# Learning a protease surface, one variant at a time

## The starting design and how it sits

The target is Prp, the ribosomal processing cysteine protease, from Cohnella. In bacteria, Prp trims the front end of one of the ribosome's own proteins.

Target sequence: MVTITIYRGRDDRIKRFSVTGHAMYDDPGKDIVCAGVSAITVGAVNAIEKLTGLVPEADMKSGWLSATAPQSEEAYRNDQVQLLLEGMIVGLESIVEQYRKHVKIKHALAKEGG

The binder is an 87-residue minibinder made of three helices.

Starting design: SRFRRLAVEIFESFLETNDGEPKLEEAERLVRNALRAWFRAALERVRRRGGGSDDDIRLLREAYRILEEEFREVVEAALEEARRRRS

Predicted structure:
């Protein structure tokens, strides 16, 4: 089961997301879901960087991927990041609808400051 | 970025099996449907903000183009790597 977790702050803005499950990293690559999810999440990170100039911080471990939404002092760039990330979630939802037995999206409150 | 390399590795694994081509075709269809859903939803959000600015619409069109190009490049890189390893 591939699990995508979207972490939002109390302001409802996306702070980060994670992808967990073995299909992302150690799967022999026969999992259609893993391929689709990786393409959409990689595309989102790349589009954010190319279009806003802000680089998402990323962390990769065995079977685990996390990316943090970048922030700017310029509010309009932060809005662009949110627009692209909200699109990413809808793209991922279309994958979930086709492969409900293999992938899910859940939402959680972000821990600010830890 | 390391994200791109991860995607290439996953797609490359499809191509290393005897029946990788049908699974690649299905993955391509899945991704393209997801990109269309992305674009439509993002465009709707821009319109809800009072008709949308031309800058936001331009951002979304460029994002869609980047996503499609990135996906094509991931698939092409995976194909090239698989061919290199077989020869």

Nothing here has been tested at the bench: the structures and every effect on binding come from a model.

In the computed complex, all three binder helices touch the target. Helix 1 lays Phe3 and Leu6 against target Met60, and Phe14 against Asp31, Ile32 and Ala35. Helix 2 runs from Glu26 and Leu30, near target Ile32 and Tyr99, to Arg45 and Val46, near Leu83. Helix 3 places Ile66 against Ala47, Lys50 and Leu51, and Phe71 against Ala39. Much of the target surface is small or greasy, with a few charged residues around it.

## The start of helix 1 and the length of helix 2

What follows from combining Arg2Leu and Ala7Ile on helix 1 with Glu62Arg on helix 3? Arg2 only grazes target Met60, Ala7 lightly touches Ser38 and Val42, and Glu62 lies against Leu51. Computed binding goes down, so the starting design remains the running best. Leu2 now rests on Val42 and Met60, Ile7 on Ala39, and Arg62 still on Leu51, while Phe3 loses Val45 and Ala58. The new greasy contacts don't explain the loss, and the three mutations can't be separated.

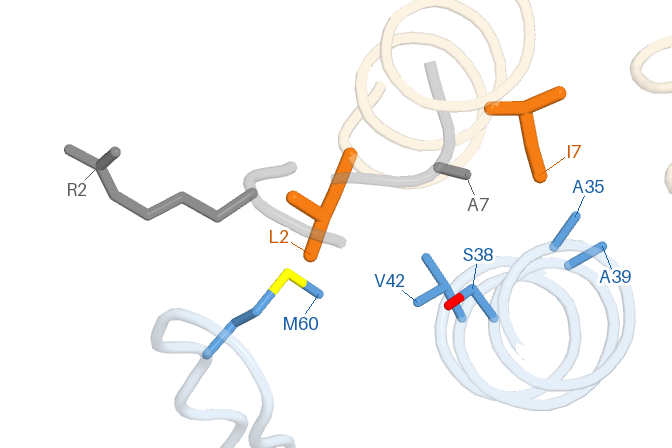
Arg2Leu and Ala7Ile near target Ala35, Ser38, Ala39, Val42 and Met60, with the old side chains gray, the new ones orange and the target's residues blue. Throughout, dashed lines are the polar contacts of just the one model drawn; the text counts only contacts that most of the models share.

How does helix 2 take two prolines, Ala27Pro and Arg45Pro? Ala27 makes light contact with target Ile32 and Ala35; Arg45 touches Leu83 and forms a salt bridge with Glu86. The variant brings a predicted loss. Pro45 has no lasting contact with the target, so the salt bridge is gone, and Trp38 loses Leu84. Proline lacks the backbone hydrogen that helices use for bonding, so a disturbed helix is a likely cause, though either proline could be responsible.

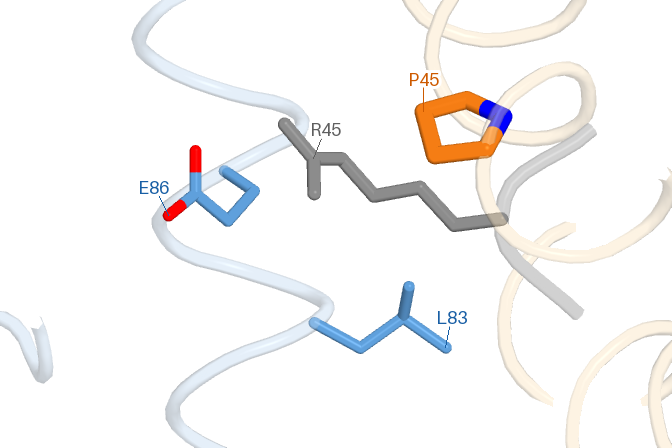
Arg45Pro near target Leu83 and Glu86.

## Around position 30 on helix 2

Can the helix 2 pair Glu26 and Leu30 become Asp and Phe, through Glu26Asp and Leu30Phe? Glu26 rests on target Ile32 and hydrogen-bonds to Tyr99, while Leu30 nestles against Ile95, Gln98 and Tyr99. The predicted loss is large. The model can't place either new side chain reliably, so the contacts offer no explanation. One possibility is that Asp, a carbon shorter than Glu, reaches Tyr99 less well.

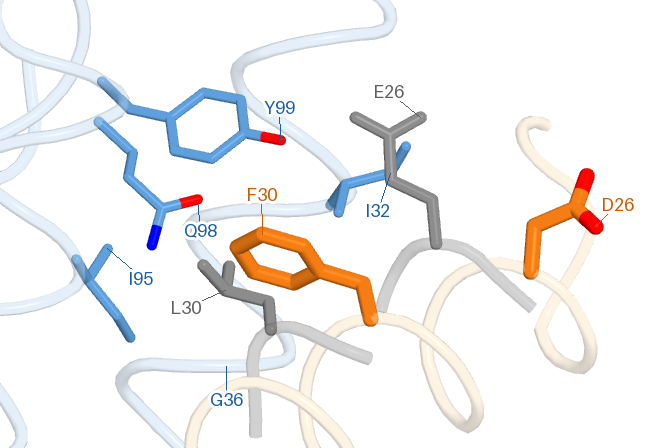
Leu30Phe and Glu26Asp near target Ile32, Gly36, Ile95, Gln98 and Tyr99.

What does one extra carbon do in Val31Leu, made together with Glu62Arg? Val31, on helix 2, touches target Ala39; Glu62, on helix 3, touches Leu51. Computed binding drops a long way. Neither new residue has a dependable position in the model. Leu31 may be too bulky beside Ala39, but Arg62 also reverses a charge, and the variant doesn't say which matters more.

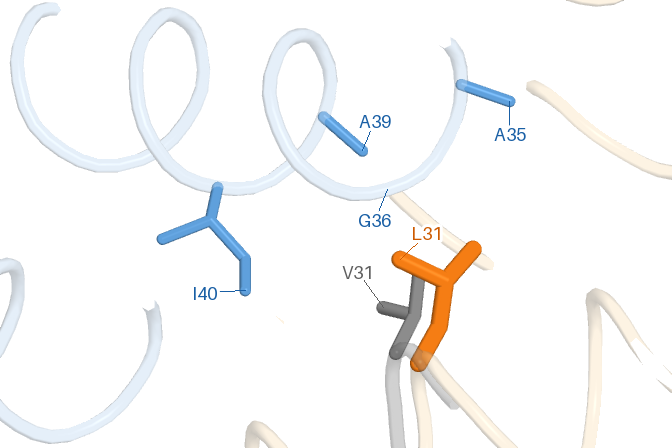
Val31Leu near target Ala35, Gly36, Ala39 and Ile40.

Does Leu30Phe fare differently beside Arg49Leu, near the end of helix 2? Leu30 has the same three partners as before, and Arg49 has no lasting contact with the target. Again there is a large predicted loss. This time Phe30 is placed clearly: it keeps Ile95, Gln98 and Tyr99 and adds Ile32. Yet Glu26 loses both Ile32 and its hydrogen bond to Tyr99. The larger ring may displace its neighbor, although Leu49 can't be ruled out.

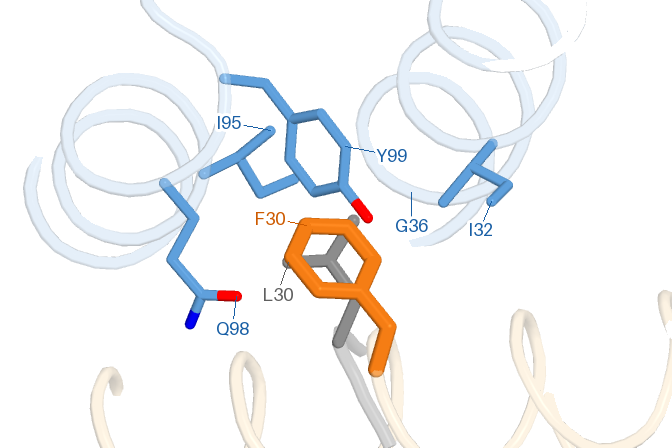
Leu30Phe near target Ile32, Gly36, Ile95, Gln98 and Tyr99.

What if position 30 becomes Tyr, in a variant with Leu6Val, Thr17Tyr and Leu30Tyr? On helix 1, Leu6 rests on target Met60, and Thr17 has no lasting target contact; on helix 2, Leu30 sits against Ile95, Gln98 and Tyr99. Computed binding falls sharply. None of the three new side chains is placed with confidence. Tyr30 brings both bulk and a polar hydroxyl to a site that held a compact greasy residue, which may contribute, but the loss belongs to the trio.

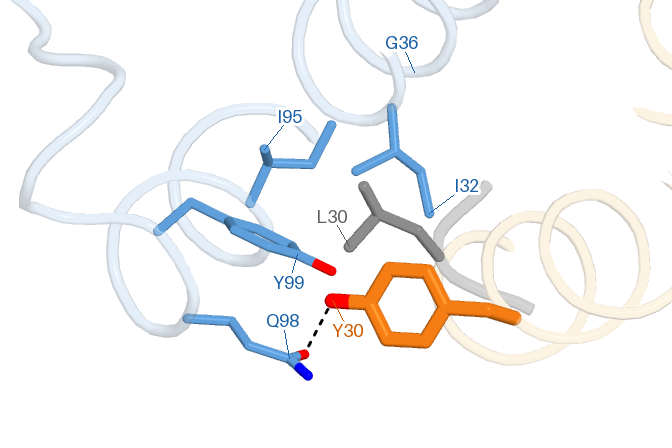
Leu30Tyr near target Ile32, Gly36, Ile95, Gln98 and Tyr99.

How does the interface respond to Leu30Phe on helix 2 with Phe71Asp on helix 3? Leu30 has its usual partners, and Phe71 lies against target Ala39. The model predicts another large loss, and it can't settle where either new side chain goes. Asp71 replaces a greasy ring with a negative charge, a poor match for Ala39, so it may well share the cost with Phe30.

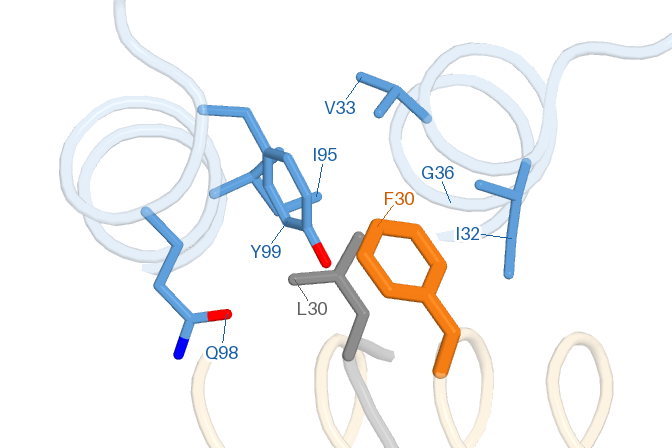
Leu30Phe near target Ile32, Val33, Gly36, Ile95, Gln98 and Tyr99.

## Helix 1 and the middle of helix 2

What changes when two aromatic residues go, through Phe3Leu on helix 1 and Trp38Gln on helix 2? Phe3 covers target Val42, Val45, Ala58 and Met60; Trp38 covers Leu84, Gly87 and Met88. The result is a large predicted loss. Leu3 keeps all four of Phe3's partners, while Gln38 gives up Leu84. That points toward the polar Gln38 as the costlier mutation, without proving it.

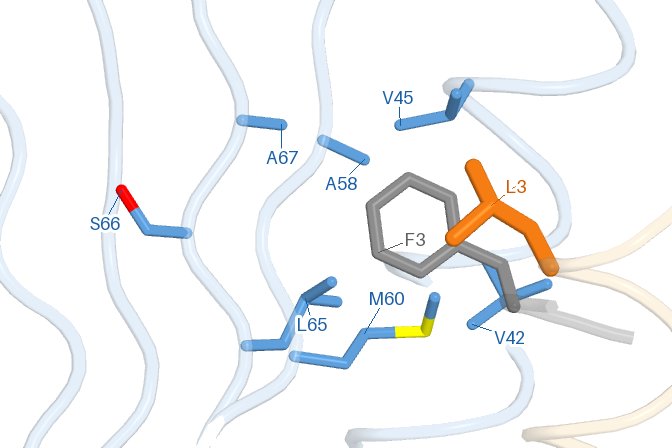
Phe3Leu near target Val42, Val45, Ala58, Met60, Leu65, Ser66 and Ala67.

Can helix 1 accept Ile10Leu together with Phe14Asn? Ile10 touches target Met24, Cys34 and Ala35, and Phe14 spreads over Asp31, Ile32 and Ala35. Computed binding goes down by a wide margin. Leu10 is left with only light contact to Ser38 and Gly63, and Asn14 keeps Asp31 alone. Small, polar Asn can't replace the greasy cover of Phe, a plausible part of the loss alongside the weakened position 10.

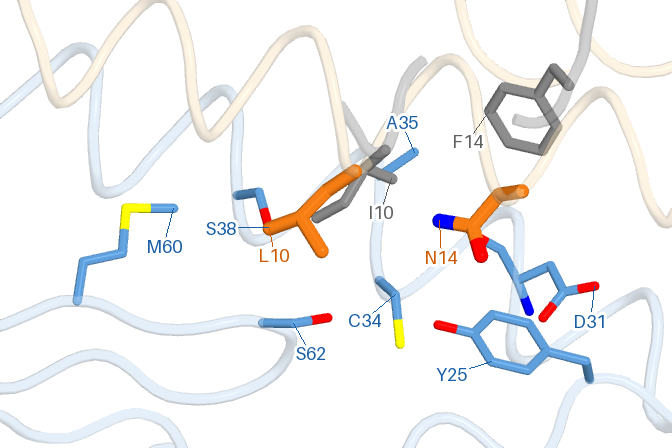
Ile10Leu and Phe14Asn near target Tyr25, Asp31, Cys34, Ala35, Ser38, Met60 and Ser62.

What if position 3 shrinks to Ala, with Phe3Ala and Ser13Asp on helix 1 and Trp38Gln on helix 2? Phe3 and Trp38 have the broad contacts already described, and Ser13 has no lasting one. A steep predicted loss follows. Ala3 holds only Val45, Asp13 still finds no steady partner, and Gln38 touches Gly87 and Gly91. Lost greasy surface at positions 3 and 38 is the likely reason, in unknown shares.

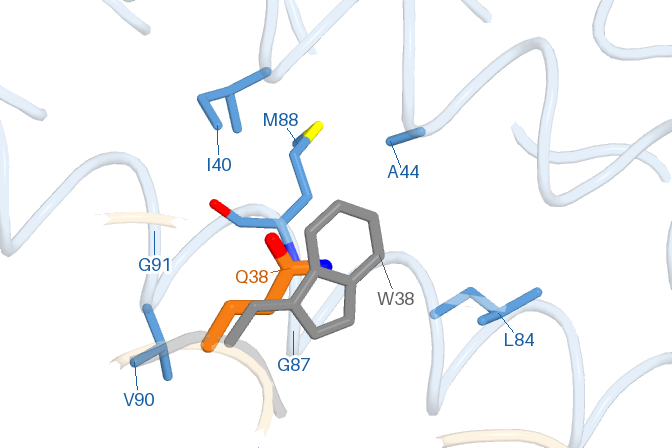
Trp38Gln near target Ile40, Ala44, Leu84, Gly87, Met88, Val90 and Gly91.

Does a larger residue on helix 2 pair well with a polar one on helix 3, in Ala42Leu plus Ile66Gln? Ala42 only brushes target Leu83, whereas Ile66 lies against Ala47, Lys50 and Leu51. The model returns a large predicted loss, with no reliable position for either new side chain. Gln66 puts a polar group where a greasy one met Ala47 and Leu51, so it is a reasonable suspect, but Leu42 isn't cleared.

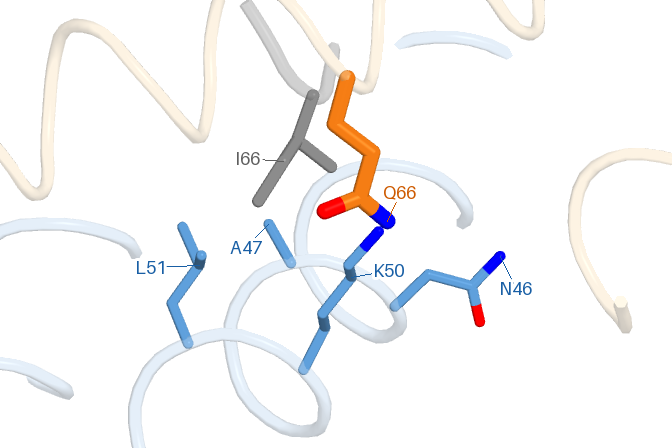
Ile66Gln near target Asn46, Ala47, Lys50 and Leu51.

Could histidine serve on helix 2, in a variant with Ser13Arg, Asn33His and Trp38His? Ser13, on helix 1, has no lasting contact; Asn33 grazes target Ser94 and Gln98; Trp38 touches Leu84, Gly87 and Met88. Computed binding sinks far below the running best. Arg13 reaches Met24, and His38 even hydrogen-bonds to the backbone of Gly87, but Glu26 loses its bond to Tyr99 and Leu30 loses Ile95. A polar ring at 38 may repay only part of what Trp gave; the other two mutations blur the picture.

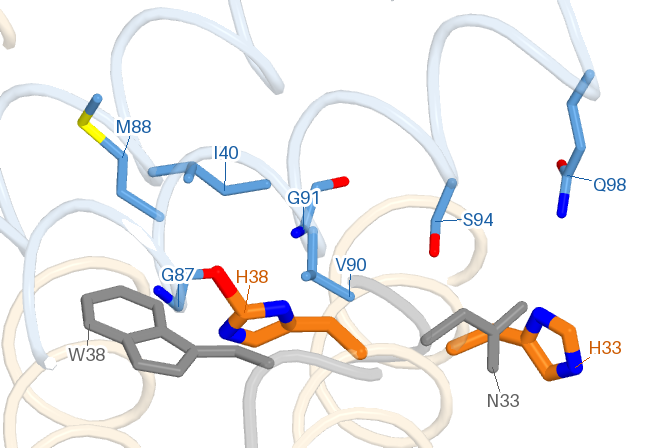
Trp38His and Asn33His near target Ile40, Gly87, Met88, Val90, Gly91, Ser94 and Gln98.

## The first turns of helix 1

What if helix 1 moves its aromatic ring, through Phe3Leu and Leu6Phe, and also takes Ser13Asp? Phe3 covers target Val42, Val45, Ala58 and Met60, Leu6 touches only Met60, and Ser13 has no steady partner. Computed binding goes up, and all three mutations carry forward in the new running best. Leu3 keeps every contact of Phe3, Phe6 adds His22 and Leu65 to Met60, and Asp13 brushes Tyr25. The wider greasy cover from Phe6 is a likely contributor, though the three aren't separated. Lys23 loses Ile32 here, as it does in several losing variants, so that contact is a poor guide.

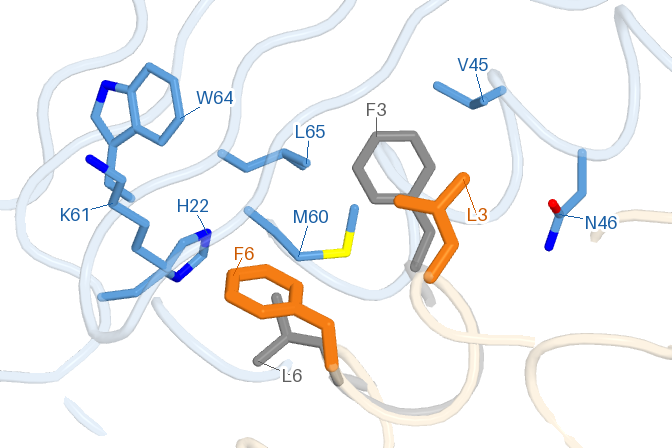
Phe3Leu and Leu6Phe near target His22, Val45, Asn46, Met60, Lys61, Trp64 and Leu65.

Starting from that design, what do Ala7Leu on helix 1 and Leu67Gln on helix 3 bring? Ala7 now touches target Val42, and Leu67 touches Gly43. There is a further predicted gain, and both mutations join the running best. Leu7 covers Ser38, Ala39 and Val42. Gln67 keeps Gly43, adds Ala47, and its side chain hydrogen-bonds to the backbone of Ala44. More greasy surface at 7 and a polar partner at 67 both fit the gain, whose shares remain unknown.

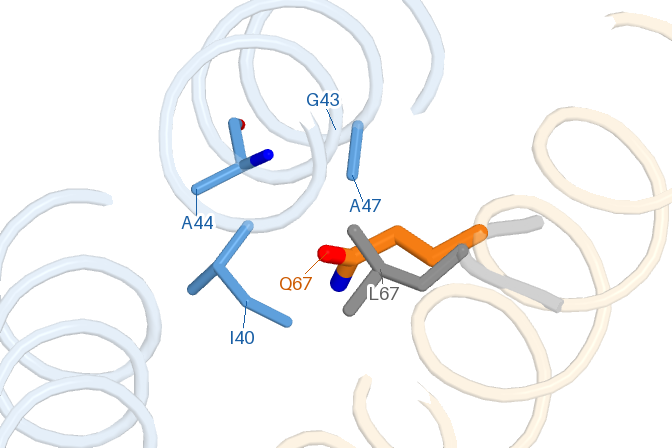
Leu67Gln near target Ile40, Gly43, Ala44 and Ala47.

## The far half of helix 2 and its neighbors

How does the running best respond to Thr17His, at the end of helix 1, with Ala42Leu on helix 2? Thr17 hydrogen-bonds to the backbone of target Gly29, and Ala42 only skims Leu83. Computed binding goes up again, and both mutations are kept. His17 trades its bond for contact with Tyr25, while Leu42 spreads over Leu83, Glu86, Gly87 and Val90. The added greasy surface at 42 probably helps. Its presence here also shifts suspicion for the earlier loss toward Gln66, though the surrounding design has changed. Gln67 loses its hydrogen bond to Ala44, so that bond isn't essential to the gain.

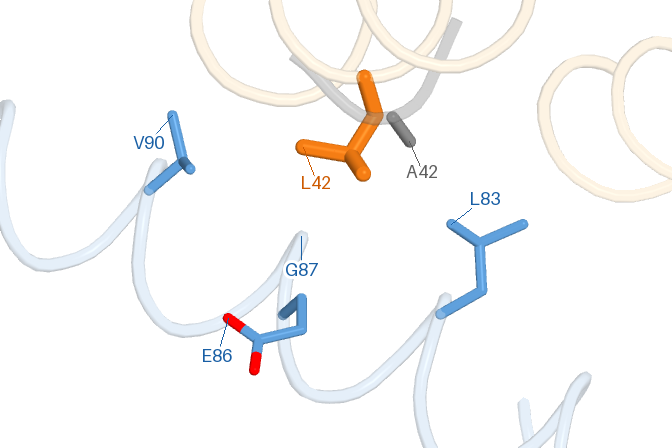
Ala42Leu near target Leu83, Glu86, Gly87 and Val90.

Is Trp38 still needed once Leu42 is beside it? This variant tries Trp38Ala with Glu70Leu on helix 3. Trp38 touches target Gly87 and Val90; Glu70 hydrogen-bonds to Asn46 and forms a salt bridge with Lys50. Computed binding stays about level, and the running best is unchanged. Ala38 keeps Gly87, Ala41 picks up Val90, and Leu70 rests on Asn46 without the salt bridge. Neighbors may make up for the smaller side chain, but a loss at one position could also be hidden by a gain at the other.

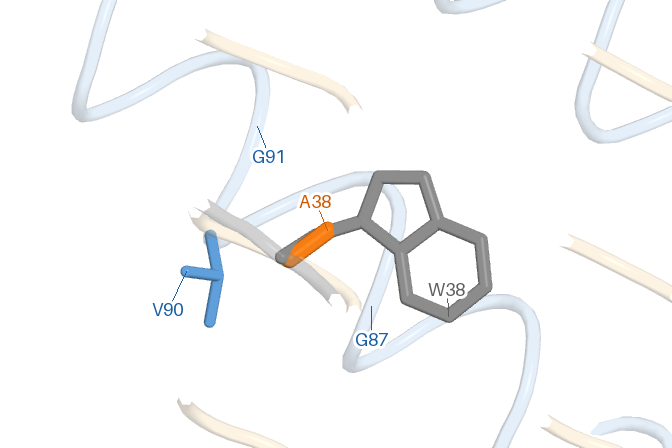
Trp38Ala near target Gly87, Val90 and Gly91.

## Helix 1 against the strands, and the edge of helix 3

What does the interface make of Phe6Tyr and Ile10Ala on helix 1 with Val31Ala on helix 2? Phe6 rests on target Val42 and Met60, Ile10 grazes Ala35 and Ser38, and Val31 touches Gly36 and Ala39. The predicted loss is large. Tyr6 keeps both of Phe6's partners, but Ala10 and Ala31 are left with light contacts only, and Phe11 loses Ala39. Missing greasy bulk at 10 and 31 is a sensible reading, while the hydroxyl of Tyr6 may or may not add to the cost.

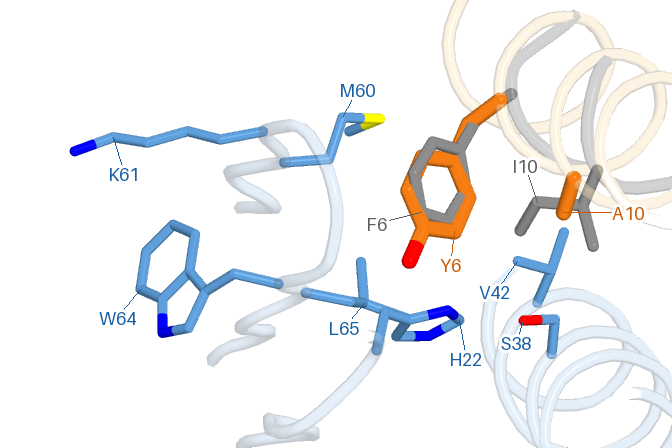
Phe6Tyr and Ile10Ala near target His22, Ser38, Val42, Met60, Lys61, Trp64 and Leu65.

Does position 3 prefer its original ring now that Phe6 is nearby? Here Leu3Phe is joined by Ala37Leu on helix 2. Leu3 covers target Val42, Val45, Ala58 and Met60; Ala37 lightly touches Val90 and Ser94. The model sees practically no change, so neither mutation is adopted. Phe3 exchanges Ala58 for Asn46, and Leu37 has the same light contacts as Ala37. Leu and Phe are both greasy enough to cover this patch, which fits the level result.

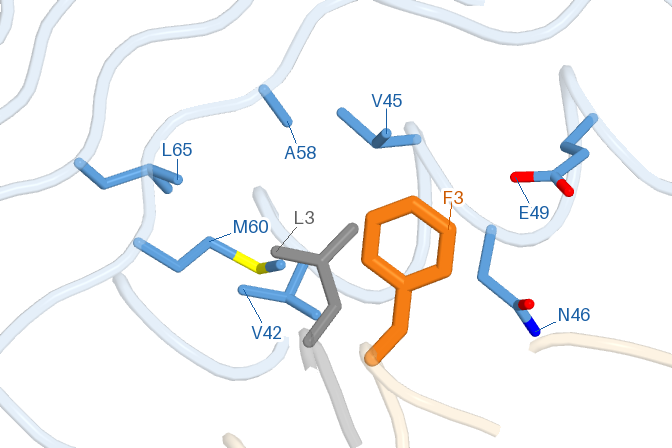
Leu3Phe near target Val42, Val45, Asn46, Glu49, Ala58, Met60 and Leu65.

How much rides on the charge at position 70, when Glu70Leu is paired with Asp54Glu, both on helix 3? Glu70 has its hydrogen bond to target Asn46 and its salt bridge with Lys50; Asp54 has no lasting contact. Computed binding is again roughly the same, and the running best stands. Leu70 rests on Asn46, and Glu54 still touches nothing steadily. Greasy contact may offset the lost charge pairing.

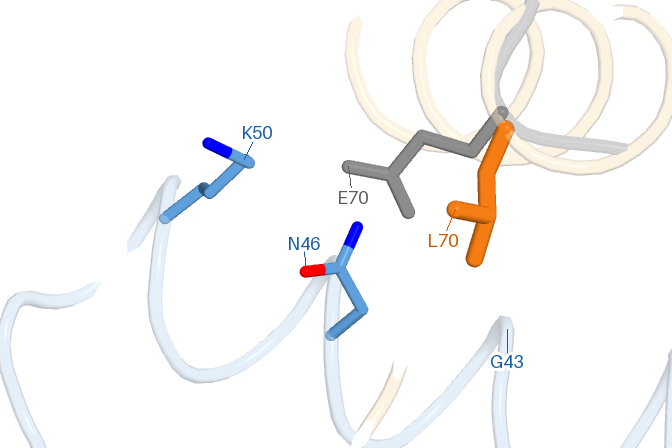
Glu70Leu near target Gly43, Asn46 and Lys50.

## The whole interface and what it wants

The overall best is the variant that brought in His17 and Leu42. It differs from the starting design by Phe3Leu, Leu6Phe, Ala7Leu, Ser13Asp, Thr17His, Ala42Leu and Leu67Gln, and its predicted gain over that design is large.

Final design: SRLRRFLVEIFEDFLEHNDGEPKLEEAERLVRNALRAWFRALLERVRRRGGGSDDDIRLLREAYRIQEEEFREVVEAALEEARRRRS

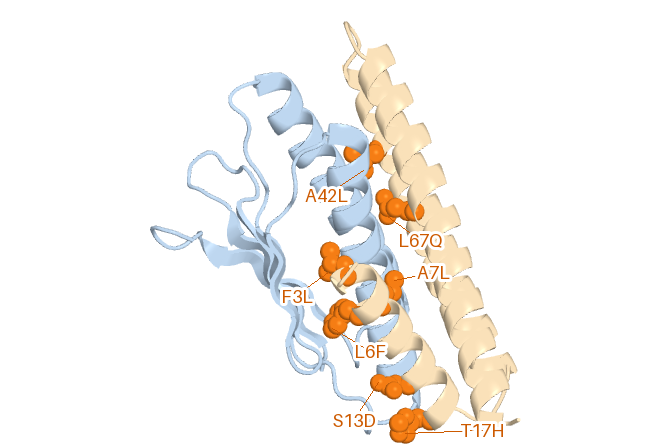
The whole final complex, with the target pale blue, the binder pale orange, and the side chains that differ from the start shown as orange spheres.

The predictions favor a greasy helix 1. Position 3 accepts Leu or Phe over target Val42, Val45 and Met60, while Ala appears only in a large predicted loss. Phe at 6 and Leu at 7 both arrive with gains, and Phe at 14 covers Ile32 and Ala35. Shrinking position 10 or making 14 polar looks risky, though those mutations were never tested alone.

On helix 2, the predictions favor Leu at 30: Phe and Tyr appear there only in large losses, always with other mutations. Val seems to suit 31 better than Leu or Ala, with the same caution. Leu at 42 is favored over Leu83 and Val90. At 38, Trp is a safe choice and Gln and His look poor, while Ala holds level in a design that has Leu42. Proline within this helix is best avoided.

On helix 3, Ile at 66 and Phe at 71 offer the greasy contact that Ala47, Leu51 and Ala39 appear to want, and polar or charged replacements there accompany large losses. Gln at 67 suits the small residues Gly43 and Ala47. Position 70 seems tolerant, with Glu or Leu giving similar results, whereas Arg at 62 appears only in losing company.

The broad lesson is to match greasy side chains of the right size to this surface, and to place polar ones where they have a partner. A longer list of contacts doesn't guarantee stronger computed binding, as Phe30 shows.